The starting design is a nanobody that sits across a helix of its target, a DUF6883 domain-containing protein from Methylobacterium brachiatum, and reaches the neighbouring loops and strands.

Target sequence: MPYGLWPAGFEVDRRKICLYLLNSNHPRGAAKAKFFIGVGFHPDEVWHLQDALCGHAVMANYRGITVAPFGLRYLFEGPFATPRGGMRKLRSVWQRDTENAGAAKFVTAIPL

Starting nanobody: EVQLVESGGGLVQAGGSLRLSCVASGITLRGRSLAWYRQPPGNERDWVATIYETRARYADSVKGRFTVSRDNAKNTLYLQMNSLEPEDTATYYCWDFRGQIWGQGTLVTVSS

Predicted complex (target, then binder):
């Protein structure tokens, strides 16, 4: 990791959880909702998935940075603990915007 | 270095009670999603309970008998176990979803 490129932290917008990742009716996210609900995350308790996703964005899982039009995208792949007891392999993507150079914000997650 | 240290396990007769503690160092537990898991001898780890702030969820097998709680001033997570059954025999672990780290565990043995 080049010096100064690691973000100040990792944040997940609650709307990404409740409107997308745990929303079985989302037009493009229903398969992801089936996965996350199936491994024990509950739509009424968004904070558990927020914390689990933030915990996935660690150096041990780091795979690279790409330059995006409005900042940097960070790629992570590795183990992800679920409430039903299983460790699952996940890819997560985060973006640190140039205009808000502090925390990286969650973009998406892909079960692997 | 981040550490989670469980304690309070031991040998107890069926119907008895124990309180487990998990003390964290290197992180502040306030505002985090935390959980208890257990691993029965020769089996996989099973989810027991999850807590965020004061909101808790429990596995069906422990509902009404176990209570998870936290003391942010002591940076400690608790599991109060009442009406213990031989099937509760396991090594108990605390889990920080954000830190994705296990403690060493504390053994609970429930004799008939």
């Amino acid at each position: 990791m080049p010096y100064g490129l690691w973000p100040a932290g990792f944040e997940v917008d609650r709307r990404k959880i409740c409107l997308y990742l745990l929303n079985s009716n989302h037009p493009r996210g229903a398969a992801k909702a089936k996965f996350f609900i199936g491994v024990g995350f509950h739509p009424d308790e968004v904070w558990h998935l927020q914390d689990a996703l933030c915990g996935h964005a660690v150096m041990a899982n780091y795979r690279g940075i790409t330059v995006a039009p409005f900042g940097l995208r960070y790629l992570f792949e590795g183990p992800f603990a679920t409430p039903r007891g299983g460790m699952r392999k996940l890819r997560s993507v985060w973006q640190r915007d140039t205009e808000n150079a502090g925390a990286a914000k969650f973009v998406t997650a892909i079960p692997l | 270095e981040v550490q989670l240290v469980e304690s309070g396990g031991g040998l107890v007769q069926a119907g008895g009670s124990l309180r487990l503690s998990c003390v964290a160092s290197g992180i502040t537990l306030r505002g985090r999603s935390l959980a208890w898991y257990r691993q029965p001898p020769g089996n996989e780890r099973d989810w027991v309970a999850t807590i965020y702030e004061t909101r808790a969820r429990y596995a069906d097998s422990v509902k009404g008998r176990f209570t998870v709680s936290r003391d942010n001033a002591k940076n400690t997570l608790y599991l109060q176990m009442n009406s213990l059954e031989p099937e509760d025999t396991a090594t108990y672990y605390c889990w920080d979803f954000r830190g994705q780290i296990w403690g060493q565990g504390t053994l609970v043995t429930v004799s008939s």

Numbering runs sequentially along each chain, without an antibody scheme. Computation supplies every structure and outcome here; nothing comes from an assay.

On the target's helix, Ser33 of the binder's CDR1 hydrogen-bonds to Trp47, His48 and Asp51. From CDR2, Tyr52 and Arg55 rest on target Trp47, Thr50 meets His48, and Arg57 reaches His42 and Glu45 in a loop. From CDR3, Phe97 covers target Asp51 and Ala52, Arg98 forms a salt bridge with Asp51, Gln100 touches Gly55, and Trp95 lies on Ala81. The framework residues Tyr37 and Trp47 meet target Thr82 and Pro83, respectively.

Each round substitutes binder residues in the reference, the best design so far, and is compared with it.

Problem: What happens when Tyr52 in CDR2 changes to Val?

Solution: Predicted binding is about the same. The tyrosine lies against target Trp47, whereas valine packs on Glu45 and His48, and binder Glu53 takes up contact with Trp47. One set of contacts seems to replace another, and the reference stands.

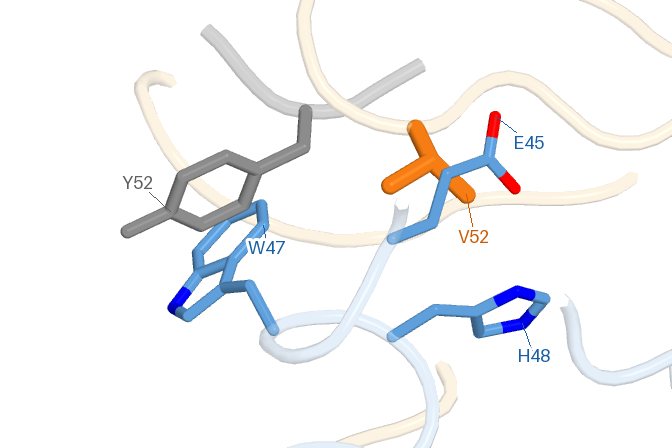
Tyr52 to Val near target Glu45, Trp47 and His48, with the old side chain gray, the new one orange and target residues blue. Each close-up shows one of several predicted models, with close polar atoms joined by dashes; only those that persist from model to model count as bonds in the text.

Problem: How does CDR2 respond to Thr50 to Ser, Arg55 to Lys and Arg57 to Lys together?

Solution: Predicted affinity hardly moves, so none is kept. Ser50 only grazes target His48, while Lys55 still rests on Trp47. Lys57 stays against Glu45 but lacks the arginine's salt bridge and its hydrogen bond to His42. In this pose, those bonds appear dispensable.

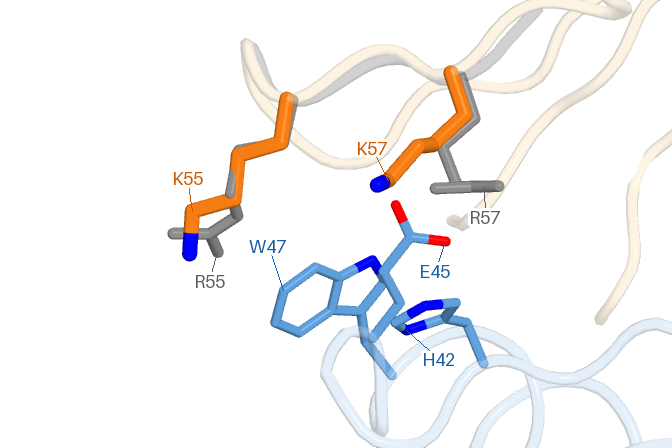
Arg57 to Lys and Arg55 to Lys, with target His42, Glu45 and Trp47.

Problem: What if Arg55 changes to Ala?

Solution: Again predicted binding is essentially unchanged, and the reference stays. Alanine scarcely reaches target Trp47, where the arginine packs, but binder Ser33 now packs there and Phe97 gains contact with His48. The long side chain seems to contribute little in this arrangement.

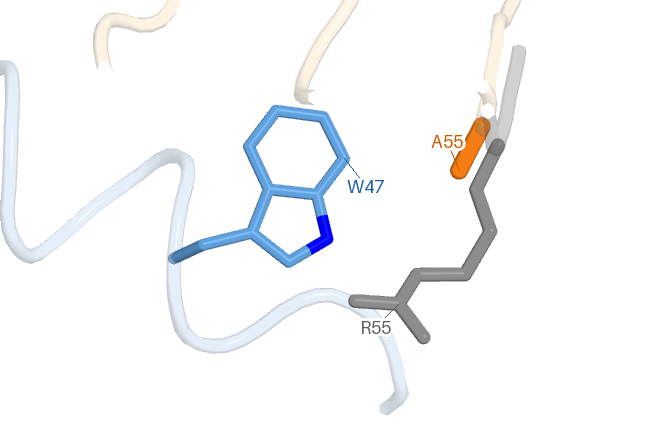
Arg55 to Ala beside target Trp47.

Problem: What does Tyr52 to Leu do?

Solution: It is predicted to weaken binding and is dropped. The tyrosine's packing on target Trp47 gives way to a complex that cannot be modelled reliably. Since valine is tolerated, losing the aromatic ring is not explanation enough; leucine's particular shape may fit poorly.

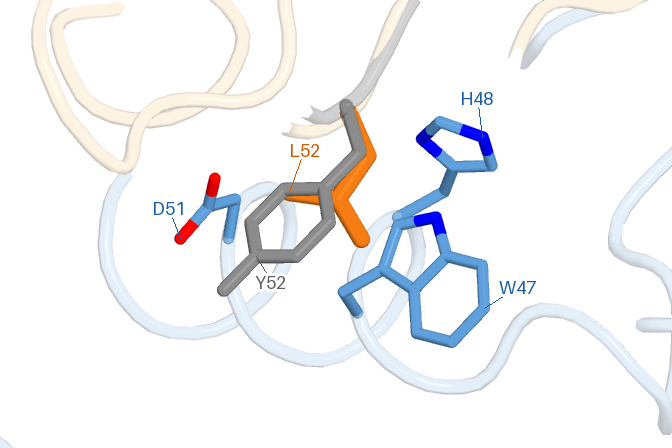
Tyr52 to Leu, laid onto the earlier design's pose, with target Trp47, His48 and Asp51.

Problem: What comes of combining Arg32 to Lys and Ser33 to Gly in CDR1 with Phe97 to Tyr in CDR3?

Solution: Predicted affinity is lower, and all three are discarded. Arg32 only brushes target Asp51, but Ser33 bonds to the helix and Phe97 covers Asp51 and Ala52. Removing the serine's hydroxyl or adding one to the ring could each be costly. The variant has no dependable pose, and the blame cannot be divided.

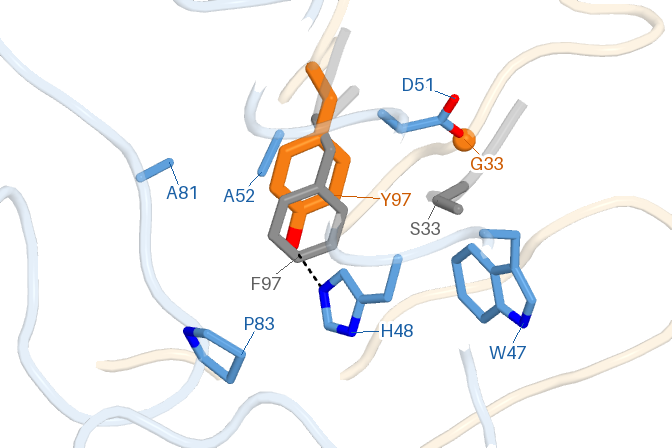
Phe97 to Tyr and Ser33 to Gly, with target Trp47, His48, Asp51, Ala52, Ala81 and Pro83.

Problem: How does Ser33 to Asn fare?

Solution: Predicted binding is weaker, so serine remains. Its small hydroxyl side chain sits close against target His48 and Asp51, whereas the asparagine variant finds no convincing placement. An amide can also form hydrogen bonds, but probably needs more room or a different geometry.

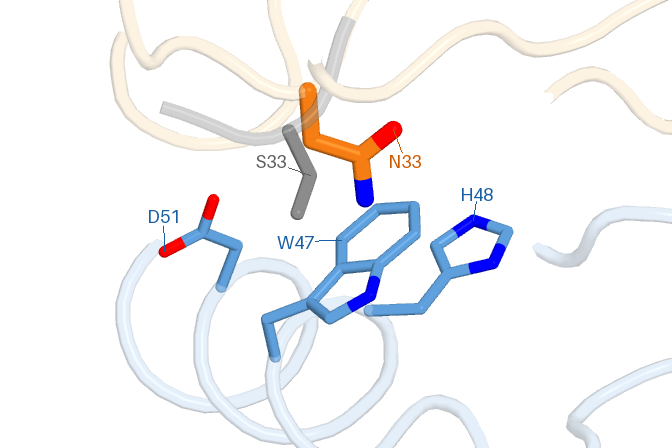
Ser33 to Asn, with target Trp47, His48 and Asp51.

Problem: What is the effect of Tyr52 to Asn?

Solution: Predicted binding is much stronger, and this becomes the reference. Asparagine keeps the packing on target Trp47 and adds a hydrogen bond to Asp51, while binder Thr50 gains one to His48. Some contacts go, including the salt bridge from binder Arg57 to Glu45. A compact polar group plausibly suits this partly charged helix face better than the hydrophobic side chains tried.

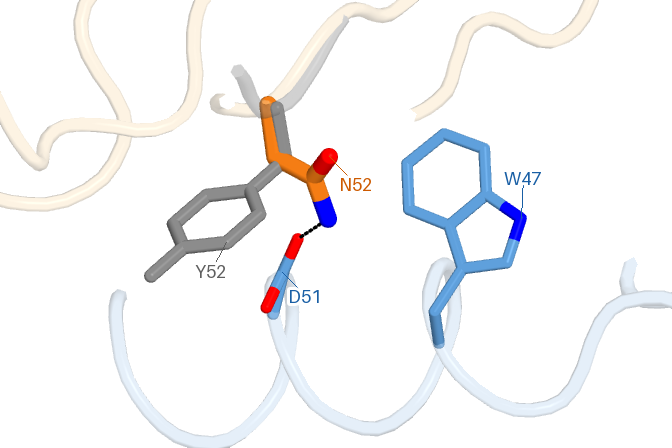
Tyr52 to Asn, with the old binder laid onto the new pose beside target Trp47 and Asp51.

Problem: With Asn52 in place, what follows from Glu53 to Gly in CDR2?

Solution: Predicted affinity falls sharply, and the reference is retained. Neither residue makes lasting contact with the target. Binder Arg57 regains its salt bridge to Glu45 but loses its hydrogen bond and packing with His48, so the effect may be indirect, through the shape of the loop.

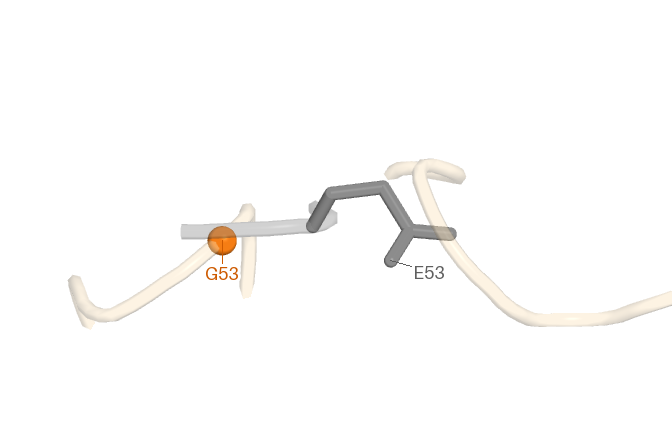
Glu53 to Gly, with no target residue close enough to be drawn.

Problem: What about Gly31 to Tyr in CDR1?

Solution: This is predicted to weaken binding greatly and is set aside. The glycine has no stable target contact, and the tyrosine variant yields no trustworthy pose. The contacts do not explain the loss.

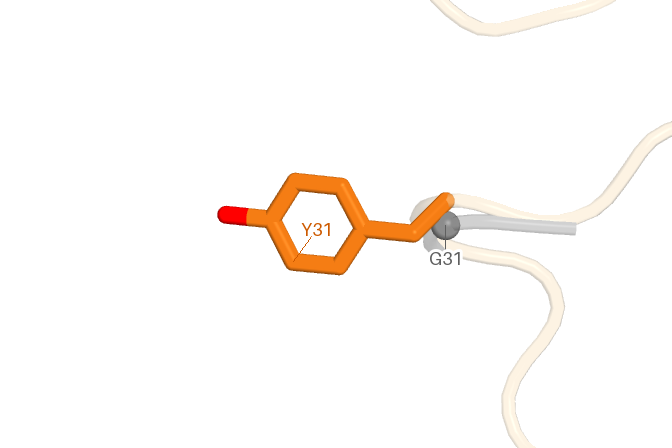
Gly31 to Tyr, laid onto the earlier design's pose, with no target residue close enough to be drawn.

Problem: Where does Arg57 to Phe lead?

Solution: Predicted binding is far weaker, so arginine stays. In the current reference it hydrogen-bonds to target His48 and the backbone of Gly40, and packs along Glu45, Trp47 and His48. Phenylalanine's ring can donate no such bonds and brings no positive charge, which may be why the variant has no reliable pose.

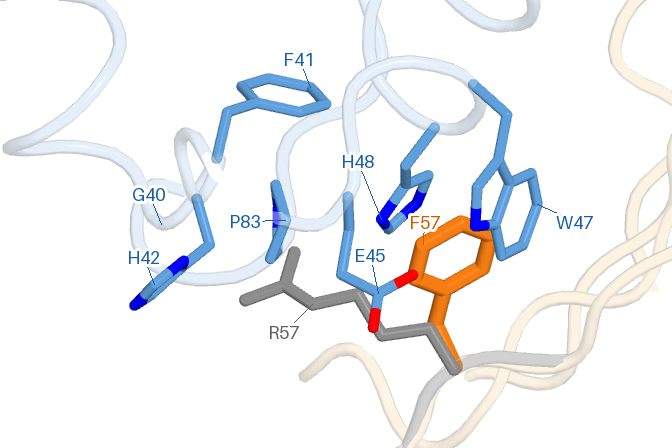
Arg57 to Phe, laid onto the earlier design's pose, with target residues including Gly40, Glu45, Trp47 and His48.

Problem: What happens when Gly31 to Tyr, Glu53 to Gly and Gln100 to Asn in CDR3 come together?

Solution: Predicted affinity is higher, and all three enter the reference. The pose shifts, bringing Tyr31 into light contact with target Trp47 and Asp51, and Gly53 just within reach of Trp47. Asn100 preserves the glutamine's hydrogen bond to the Gly55 backbone and its packing on Val58, and also packs on Gly55. Binder Ser33 gains contacts with His48 and Asp51, while Tyr37 loses its bond to Thr82.

No single substitution can take the credit. Two are harmful alone, so their value evidently depends on their company, perhaps through the new pose.

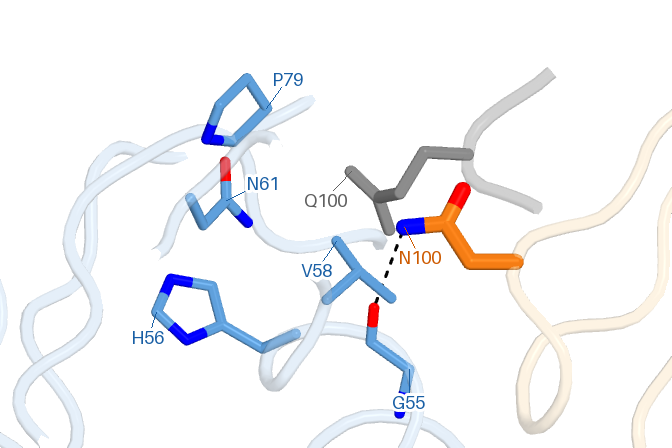
Gln100 to Asn, with target residues including Gly55, His56 and Val58.

Problem: In this shifted pose, what does Asn52 to Gly do?

Solution: It is predicted to strengthen binding and is carried forward. The asparagine, by now hydrogen-bonded to target Trp47 and packed on Trp47 and His48, gives way to a residue that hardly touches them. Its neighbours gain, however: the backbones of binder Thr54 and Arg55 bond to Glu45, and Arg55 also bonds to His42. Binder Arg57 no longer sits close to the like charge of target Arg84. Removing the side chain may let CDR2 settle against the target's loop.

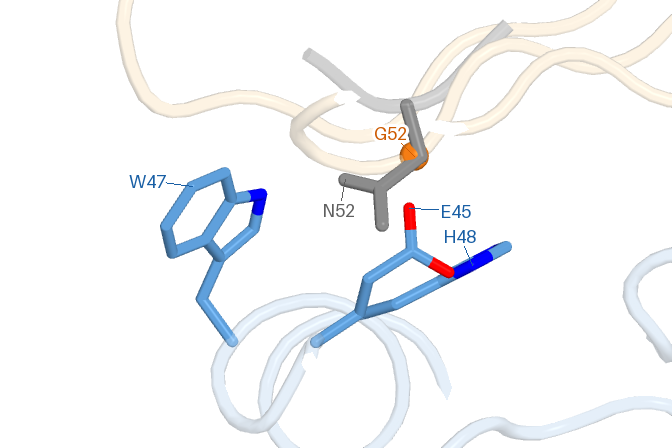
Asn52 to Gly, with target Glu45, Trp47 and His48.

Problem: Does Gly99 to Ser in CDR3 make a difference?

Solution: Predicted binding stays level, and the reference is unchanged. Neither residue keeps in contact with the target, so the added hydroxyl apparently has no partner there.

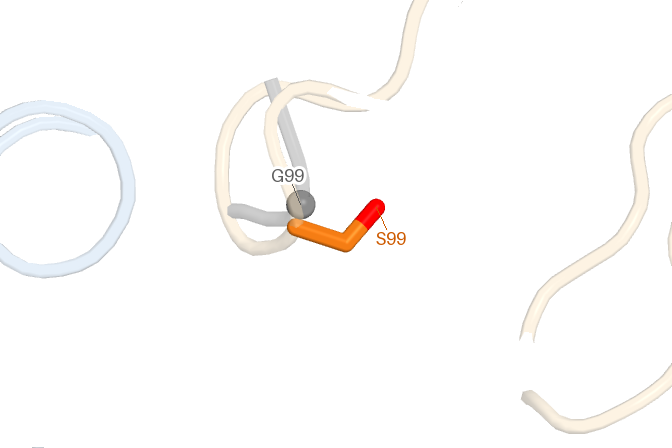
Gly99 to Ser, with no target residue close enough to be drawn.

Problem: What results from Gly52 to Tyr, restoring the original residue?

Solution: Predicted affinity is much lower, and glycine is kept. Tyrosine packs on target Glu45 and His48, which glycine only skims, but Glu45 loses its bond to the binder's Arg55 backbone and its salt bridge with Arg57. Arg57 also leaves target Pro83 and nears Arg84 again. The ring seems to gain its own contacts at the expense of more useful ones nearby.

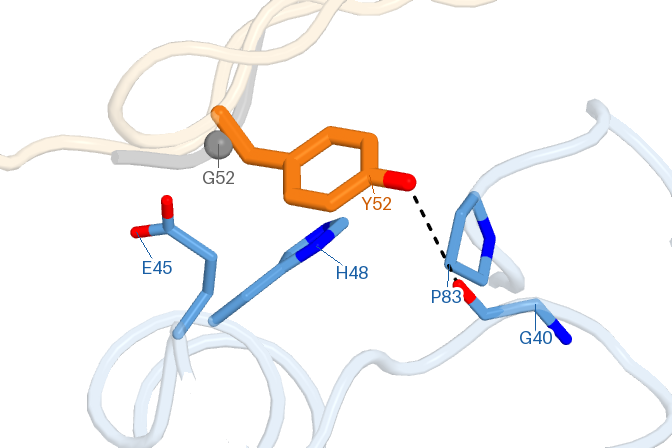
Gly52 to Tyr, with target Gly40, Glu45, His48 and Pro83.

Problem: How do Ser33 to Pro, Arg55 to Gly and Arg57 to Lys behave as a set?

Solution: They are predicted to weaken binding severely, and none is adopted. No credible pose emerges. Proline lacks the hydroxyl and backbone NH that serine can offer target Asp51. Glycine removes the side chain that now forms salt bridges with Asp44 and Glu45. Lysine keeps Arg57's charge but may not reach both Gly40 and Glu45. Any of these could contribute.

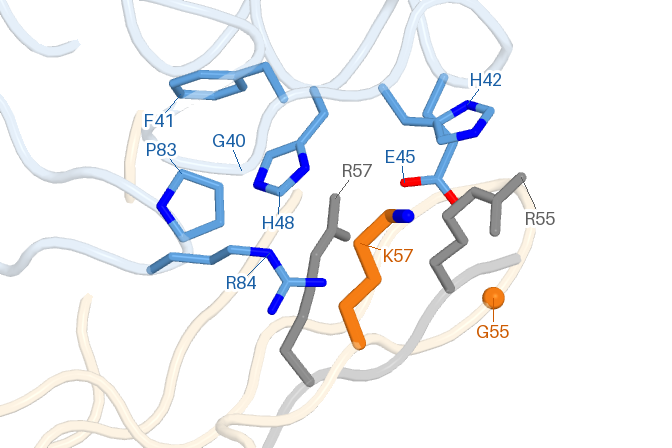
Arg57 to Lys and Arg55 to Gly, with target residues including Gly40, His42, Glu45 and Pro83.

Problem: What does the charge reversal Arg30 to Glu in CDR1 bring?

Solution: Predicted affinity is much as before, so the reference holds. Neither side chain engages the target steadily, which probably explains why the sign of the charge matters so little.

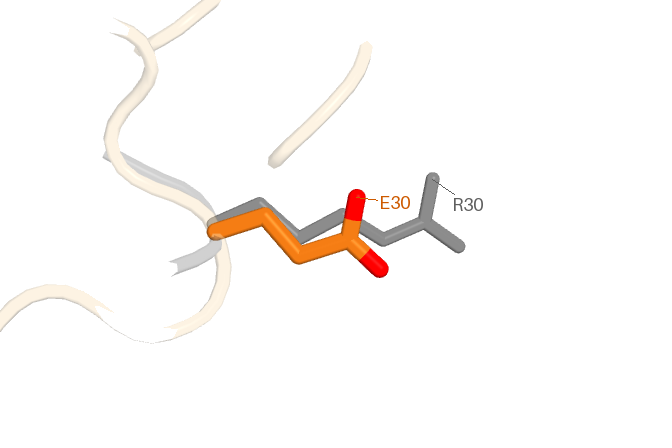
Arg30 to Glu, with no target residue close enough to be drawn.

Problem: What happens if Tyr31 goes back to Gly?

Solution: Predicted binding is weaker, and tyrosine stays. Both residues make only glancing contact with target Trp47 and Asp51. With glycine, however, binder Thr54 loses its backbone bond to Glu45 and Arg55 its salt bridge to Asp44. Tyr31 therefore helps in this background, possibly by supporting CDR2, although it is harmful when added alone in round nine.

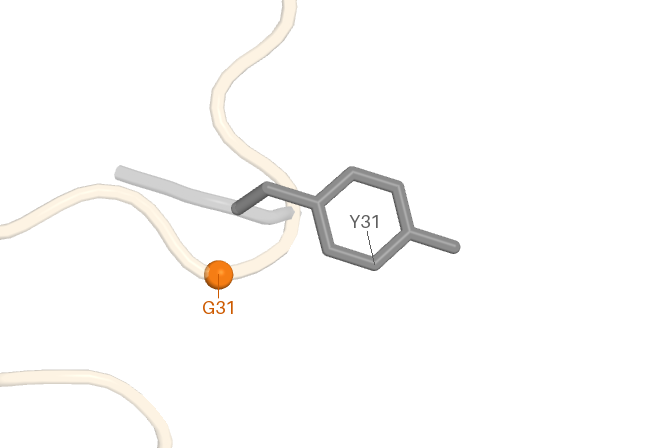
Tyr31 to Gly, with no target residue close enough to be drawn.

The best design overall is the reference from round twelve, carrying Gly31 to Tyr, Tyr52 to Gly, Glu53 to Gly and Gln100 to Asn. Its interface is modelled with confidence, and its predicted binding is far stronger than the starting design's.

Final nanobody: EVQLVESGGGLVQAGGSLRLSCVASGITLRYRSLAWYRQPPGNERDWVATIGGTRARYADSVKGRFTVSRDNAKNTLYLQMNSLEPEDTATYYCWDFRGNIWGQGTLVTVSS

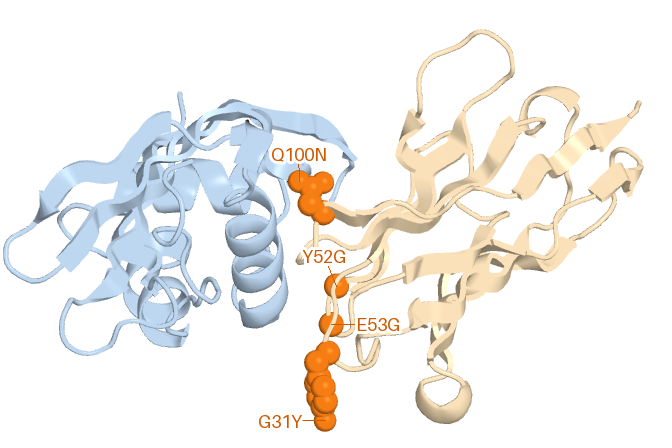
The whole final complex, with the target pale blue, the binder pale orange and side chains that differ from the start as orange spheres.

What does this target want from a binder? Along its helix, the predictions favor a small hydroxyl side chain at binder position 33, against target His48 and Asp51. Beside it, the best design has aromatic Phe97 spanning helix and strand, positive Arg98 paired with Asp51, and the amide of Asn100 bonded to the Gly55 backbone. Binder Trp47, Thr50 and Trp95 cover the target stretch from Ala81 to Gly85. These supporting roles rest on modelled contacts rather than single substitutions.

At the target's acidic loop, the predictions favor positive, hydrogen-bonding side chains: binder Arg55 for His42, Asp44 and Glu45, and Arg57 for Gly40 and Glu45, clear of Arg84. They favor glycine at binder position 52 in the final pose, apparently leaving room for the CDR2 backbone to approach Glu45, with Tyr31, Gly53 and Asn100 kept as a set. They argue against leucine or tyrosine at 52, asparagine at 33 and phenylalanine at 57, and against assuming that a substitution will act the same way once its neighbours or the pose have changed.